# A minibinder against a Tc1-like transposase DDE domain

The binder covered a surface of a Tc1-like transposase DDE domain-containing protein where an exposed strand edge ran between helices, forming a hydrophobic patch rimmed with charged side chains. The first strand of the 86-residue binder paired with this edge. All structures and binding effects described here were computed, and none is an experimental measurement.

Target sequence: MNELEKNHPIIYLDESGFKSHDYRPHGYSRKGVPCLGQYNWQLKNQTNAIGAIHEGKLFSVGLFDCKINSDVFHFWIEQFLIPALPENSVVVMDNAAFHKRADIQELLEQQGHKILWLPAYSPDLNPIEHMWAWVKRKRKEWLIDSVDELFRVFFESCMNNKVV

Starting binder: EPRRPRLDEESRARVRALLRARLGPDLDPDNGFVAFQFQPARSDDSRLANALAAVVLERDAAGRVERHPYFVDPNTDELTTEPNLN

Each variant was compared with the reference, the best design up to that point. Residues belong to the binder unless marked as the target's.

## Trial 1: E to K at position 9, F to L at position 33

Against the reference, this pair was predicted to make a far poorer binder. F33 had nestled against target F64, C66, V72 and F75, whereas E9, in the helix, had no stable partner. The variant could not be placed reliably on the target, and neither mutation could be blamed alone.

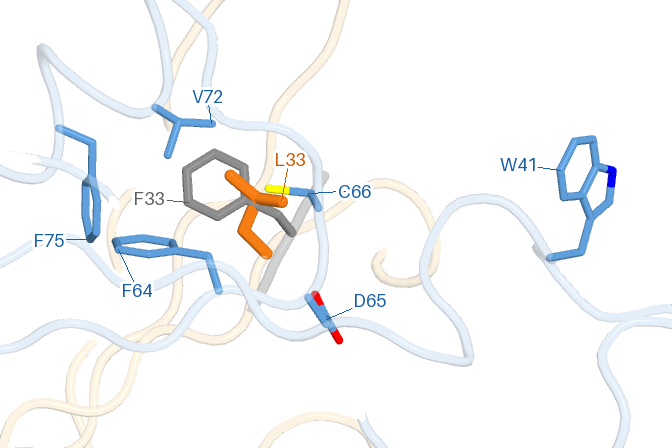
F to L at position 33 near target F64, C66, V72 and F75, with the old side chain gray, the new one orange and target residues blue. Throughout, dashed lines are the polar contacts of just the one model drawn; the discussion ignores those that don't recur across predictions.

## Trial 2: L to M at position 7, L to A at position 48, F to Y at position 71

Together, these mutations strengthened the predicted interaction and gave a new reference. Y71, on the third strand, added a hydrogen bond to target Q79. On the second strand, the smaller A48 lay against target F155 instead of target P83. In the N-terminal loop, M7 lost leucine's contacts with target L63 and F64, so not every change necessarily helped.

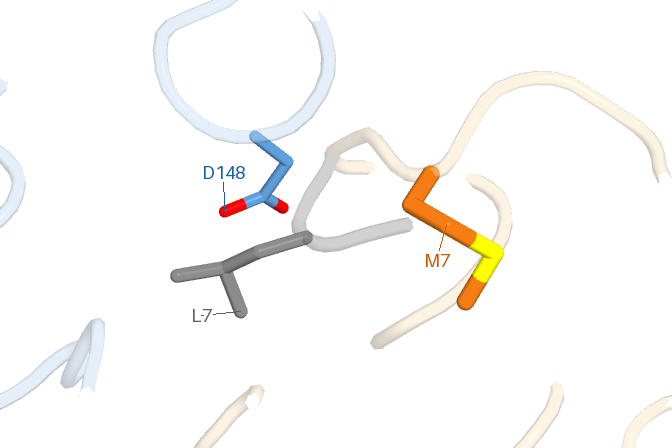
L to M at position 7, near target D148.

## Trial 3: F to Q at position 36, P to W at position 40, V to F at position 55

Set against the reference, this variant was about equivalent in predicted binding and was not kept. Q36 preserved the backbone hydrogen bond to target L63, and F55 still touched target F75. W40 additionally reached target N160 and hydrogen-bonded to the backbone of target L58, but the set brought no net benefit.

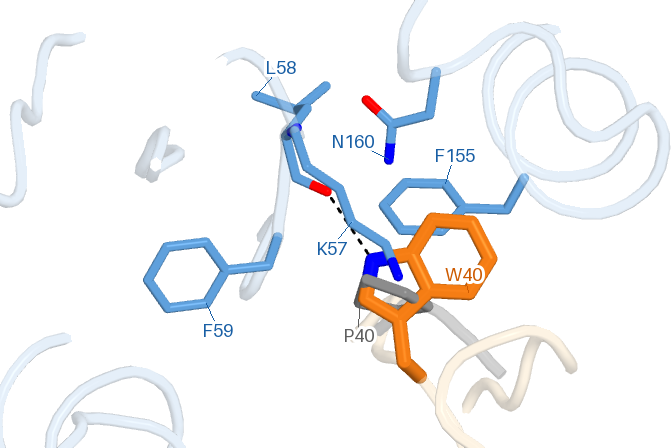
P to W at position 40, among target K57, L58, F59, F155 and N160.

## Trial 4: R to E at position 12

In the modelled complex, this variant bound less favorably than the reference. From the helix, R12 had touched target D65, hydrogen-bonded to the backbone of target L63 and formed a salt bridge with target D148. E12 only grazed target R152, probably because its negative charge suited this acidic neighborhood poorly.

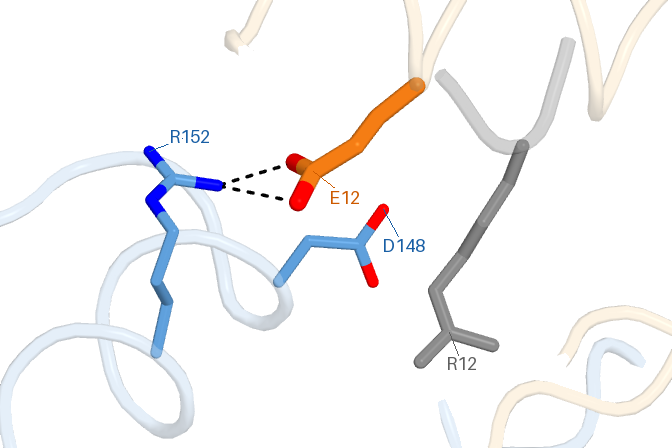
R to E at position 12, near target D148 and R152.

## Trial 5: R to I at position 12

With isoleucine here, predicted binding stayed about level, and the reference stood. I12 rested against target D148 in a shifted pose, while R16 and R20 formed salt bridges with target D148 and D65, respectively. These arginines may have compensated, making a neutral residue tolerable where an acidic one was costly.

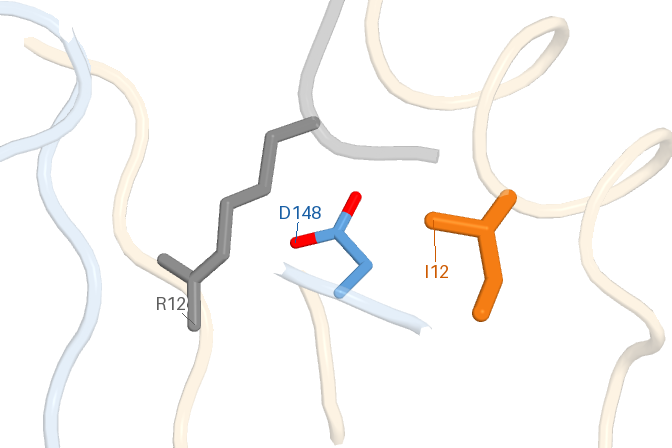
R to I at position 12, beside target D148.

## Trial 6: M to H at position 7

When histidine was introduced, predicted binding improved, and the variant became the reference. M7 had only brushed the target. H7 lay against target L63 and D148 and made a backbone-mediated hydrogen bond with the latter. Nearby, R6 gained a salt bridge to target D148 and P5 a hydrogen bond to target R152, suggesting a better-seated loop.

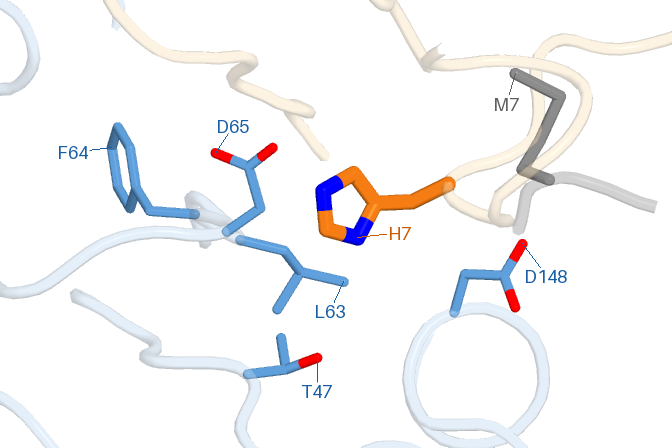
M to H at position 7, near target L63, F64 and D148.

## Trial 7: Y to F at position 71

Compared with the reference, this reversal was predicted to leave a poorer binder. The ring still touched target F80, but without the hydroxyl it could not hydrogen-bond to target Q79. That bond probably explained tyrosine's advantage, and Y71 stayed.

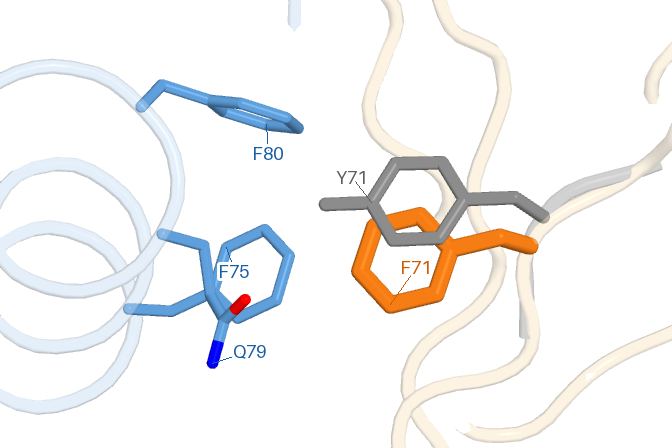
Y to F at position 71, beside target F75, Q79 and F80.

## Trial 8: R to Y at position 6, F to L at position 33, R to N at position 47

These mutations greatly weakened the predicted interaction, leaving no dependable pose. They removed R6, the salt-bridge partner of target D148, along with the F33 ring and R47, which had skimmed target E156. Both variants carrying L33 had now fared badly, although neither tested it alone.

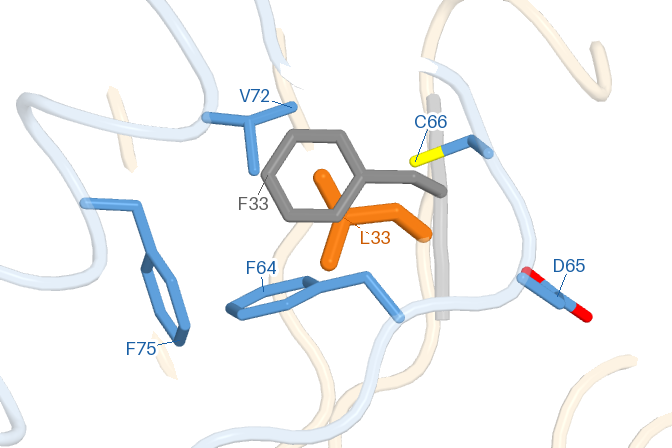
F to L at position 33, among target F64, C66, V72 and F75.

## Trial 9: A to L at position 48

Relative to the reference, predicted binding with leucine was weaker. A48 had touched target F155 and made a backbone hydrogen bond with target E156. L48 instead met target P83, and F38 lost its backbone pairing with target S60. The retained alanine probably let this region settle closer to the target helix.

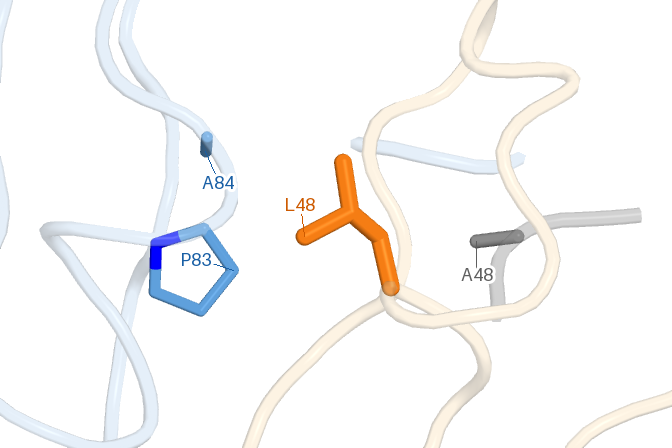
A to L at position 48, near target P83 and A84.

## Trial 10: A to L at position 35, F to N at position 36, R to K at position 67

In the computed complex, this variant bound far less favorably than the reference. L35 put more bulk against target F64, F75 and F80, while N36 traded packing against target L63 for a hydrogen bond to target D148. K67 paired with target E78 instead of target D71. The pose shifted, perhaps through crowding at position 35, but no mutation was isolated.

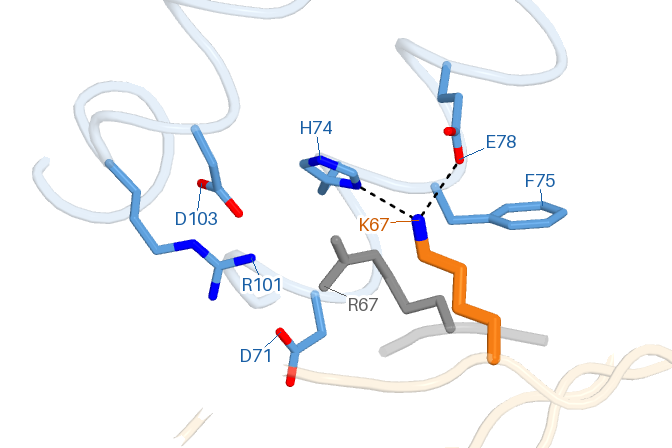
R to K at position 67, near target D71, H74, F75 and E78.

## Trial 11: H to L at position 7, V to I at position 34, Q to N at position 37

With these mutations made, predicted binding went down. L7 still touched target L63 and D148 but lacked the hydrogen bond to the latter, one possible cause. On the first strand, I34 gained contact with target D65, and N37 stayed against target F80.

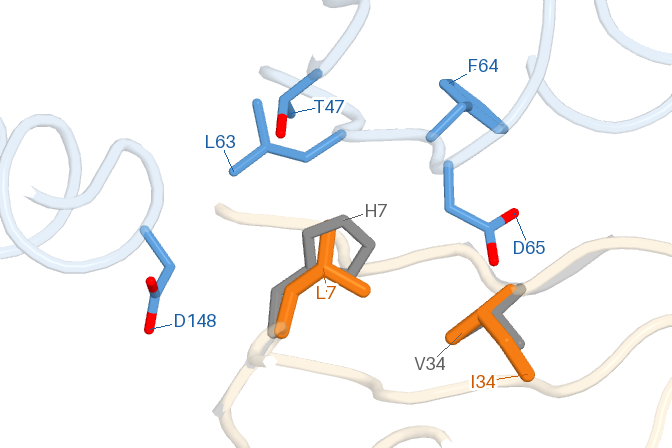
H to L at position 7 and V to I at position 34, near target L63, D65 and D148.

## Trial 12: R to Y at position 12, Q to Y at position 37, A to H at position 48

When these mutations entered the reference, predicted binding declined sharply. Y12 lost arginine's salt bridge to target D65, and H48 found no lasting partner. Y37 pressed against target S60 and F80, while F38 and Q39 lost hydrogen bonds to target S60. Disturbed strand pairing may therefore have contributed.

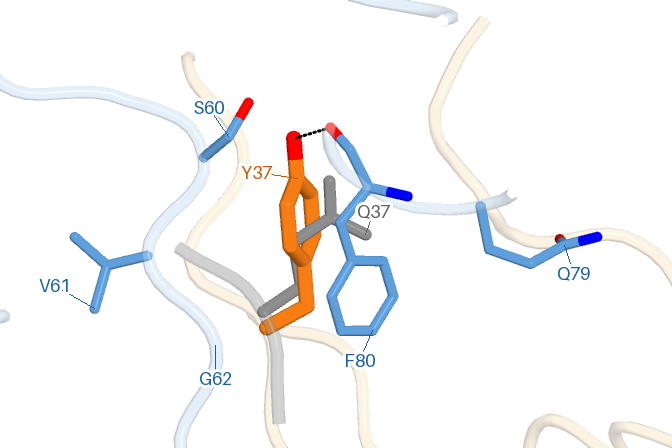
Q to Y at position 37, beside target S60 and F80.

## Trial 13: R to G at position 47

Against the reference, glycine was predicted to give a far poorer binder. R47 had only skimmed target E156, and G47 made no stable contact, so direct contacts did not explain the size of the loss. Glycine may have made this loop too flexible.

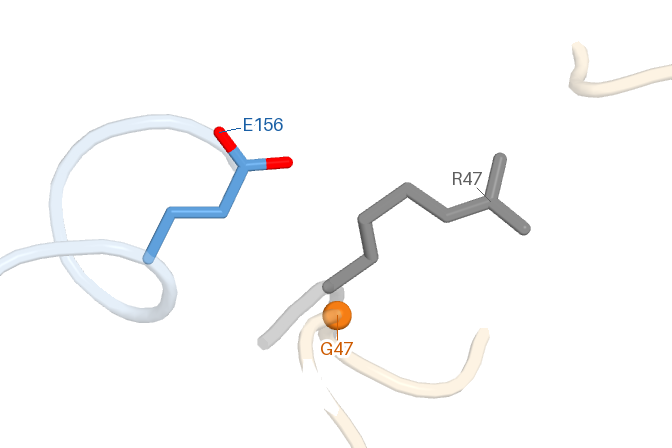
R to G at position 47, near target E156.

## Trial 14: D to P at position 45, R to K at position 67

This pair strengthened the modelled interaction and was carried into the reference. K67 kept arginine's packing against target D71, H74 and F75 and its hydrogen bond to target H74, but lost the salt bridge to target D71. Neither residue at position 45 steadily touched the target. Proline may have stiffened the loop, but the contacts left the cause unclear.

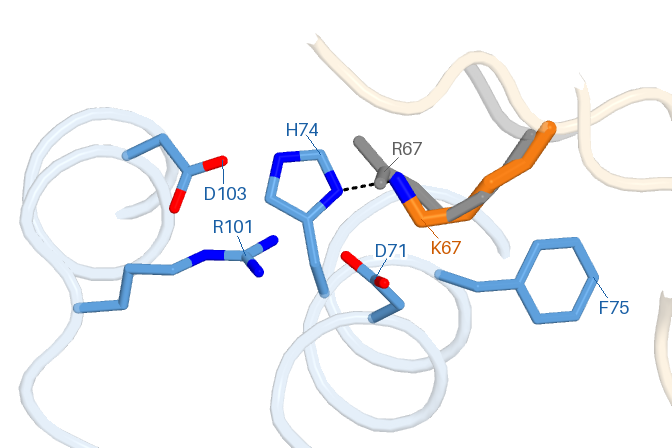
R to K at position 67, near target D71, H74, F75 and R101.

## Trial 15: K to T at position 67

Threonine and the reference were roughly equivalent in predicted binding, and lysine stayed. T67 touched only target F75, giving up target D71 and H74 but also removing a positive charge near target R101. These effects may have been small or may have cancelled.

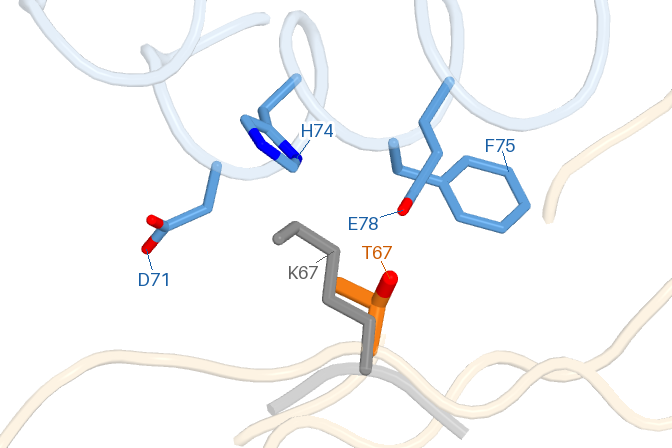
K to T at position 67, near target D71, H74 and F75.

## Trial 16: H to L at position 7

In the model, the leucine variant bound less favorably than the reference. H7 had touched target L63, F64 and D148. L7 reached only the last, without the hydrogen bond, and R6 lost its salt bridge to that residue. Histidine again appeared to seat the loop better than a purely hydrophobic side chain.

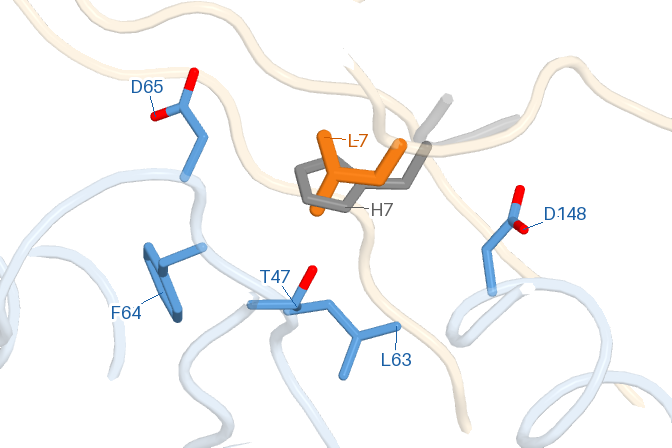
H to L at position 7, near target L63, F64 and D148.

## Trial 17: F to A at position 33, A to I at position 51, Y to F at position 71

With these mutations, predicted binding stayed about the same, and the reference stood. A33 kept only the contact with target C66, and F71 lost the hydrogen bond to target Q79. The pose shifted, and I51 on the second strand newly reached target F80, possibly offsetting those losses. F33 was thus dispensable in at least one setting.

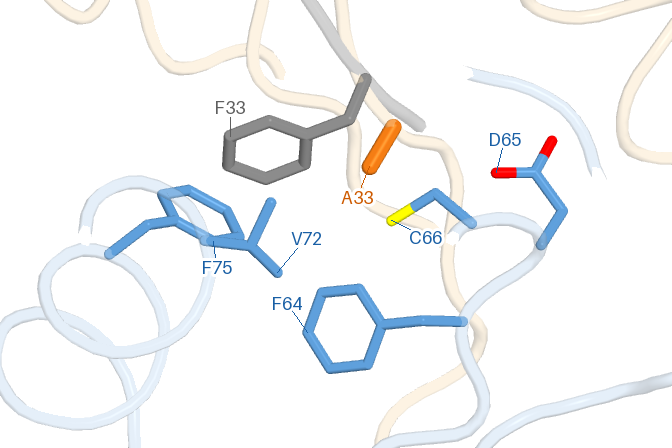
F to A at position 33, near target F64, C66, V72 and F75.

## The final design and what the predictions favored

The best design came from trial 14 and was predicted to bind far better than the start, from which it differed by carrying H7, P45, A48, K67 and Y71.

Final binder: EPRRPRHDEESRARVRALLRARLGPDLDPDNGFVAFQFQPARSDPSRAANALAAVVLERDAAGRVEKHPYYVDPNTDELTTEPNLN

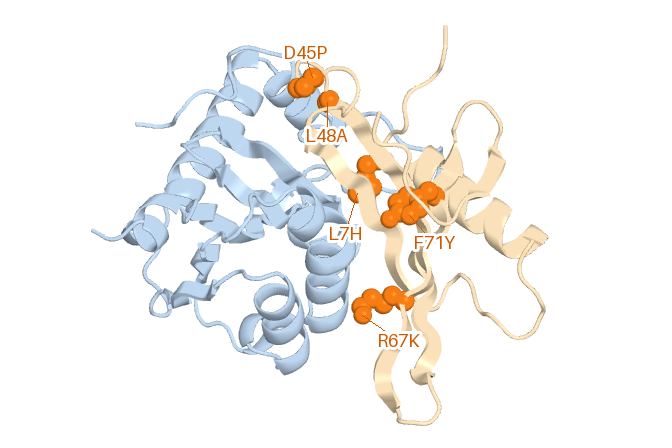
The final complex, with the target pale blue, the binder pale orange and side chains that differ from the start as orange spheres.

The predictions favored a binder strand, positions 34 to 38, whose backbone hydrogen-bonded to target V61, L63 and D65. Hydrophobic side chains flanked it, with F33 and A35 against target F64 and F75, and F38 against target F151 and F155. Around this core, single mutations supported histidine at position 7 beside target D148, a small residue at 48 against target F155, and tyrosine at 71 to hydrogen-bond with target Q79. P45 and K67 were favored as a pair, although position 67 also accepted threonine.

The predictions argued against glutamate at position 12, where arginine or isoleucine served, against glycine at 47, and against leucine at 7 or 48. Leucine at 33 and larger residues at 35 or 37 also warranted caution, though they were tested only alongside other mutations.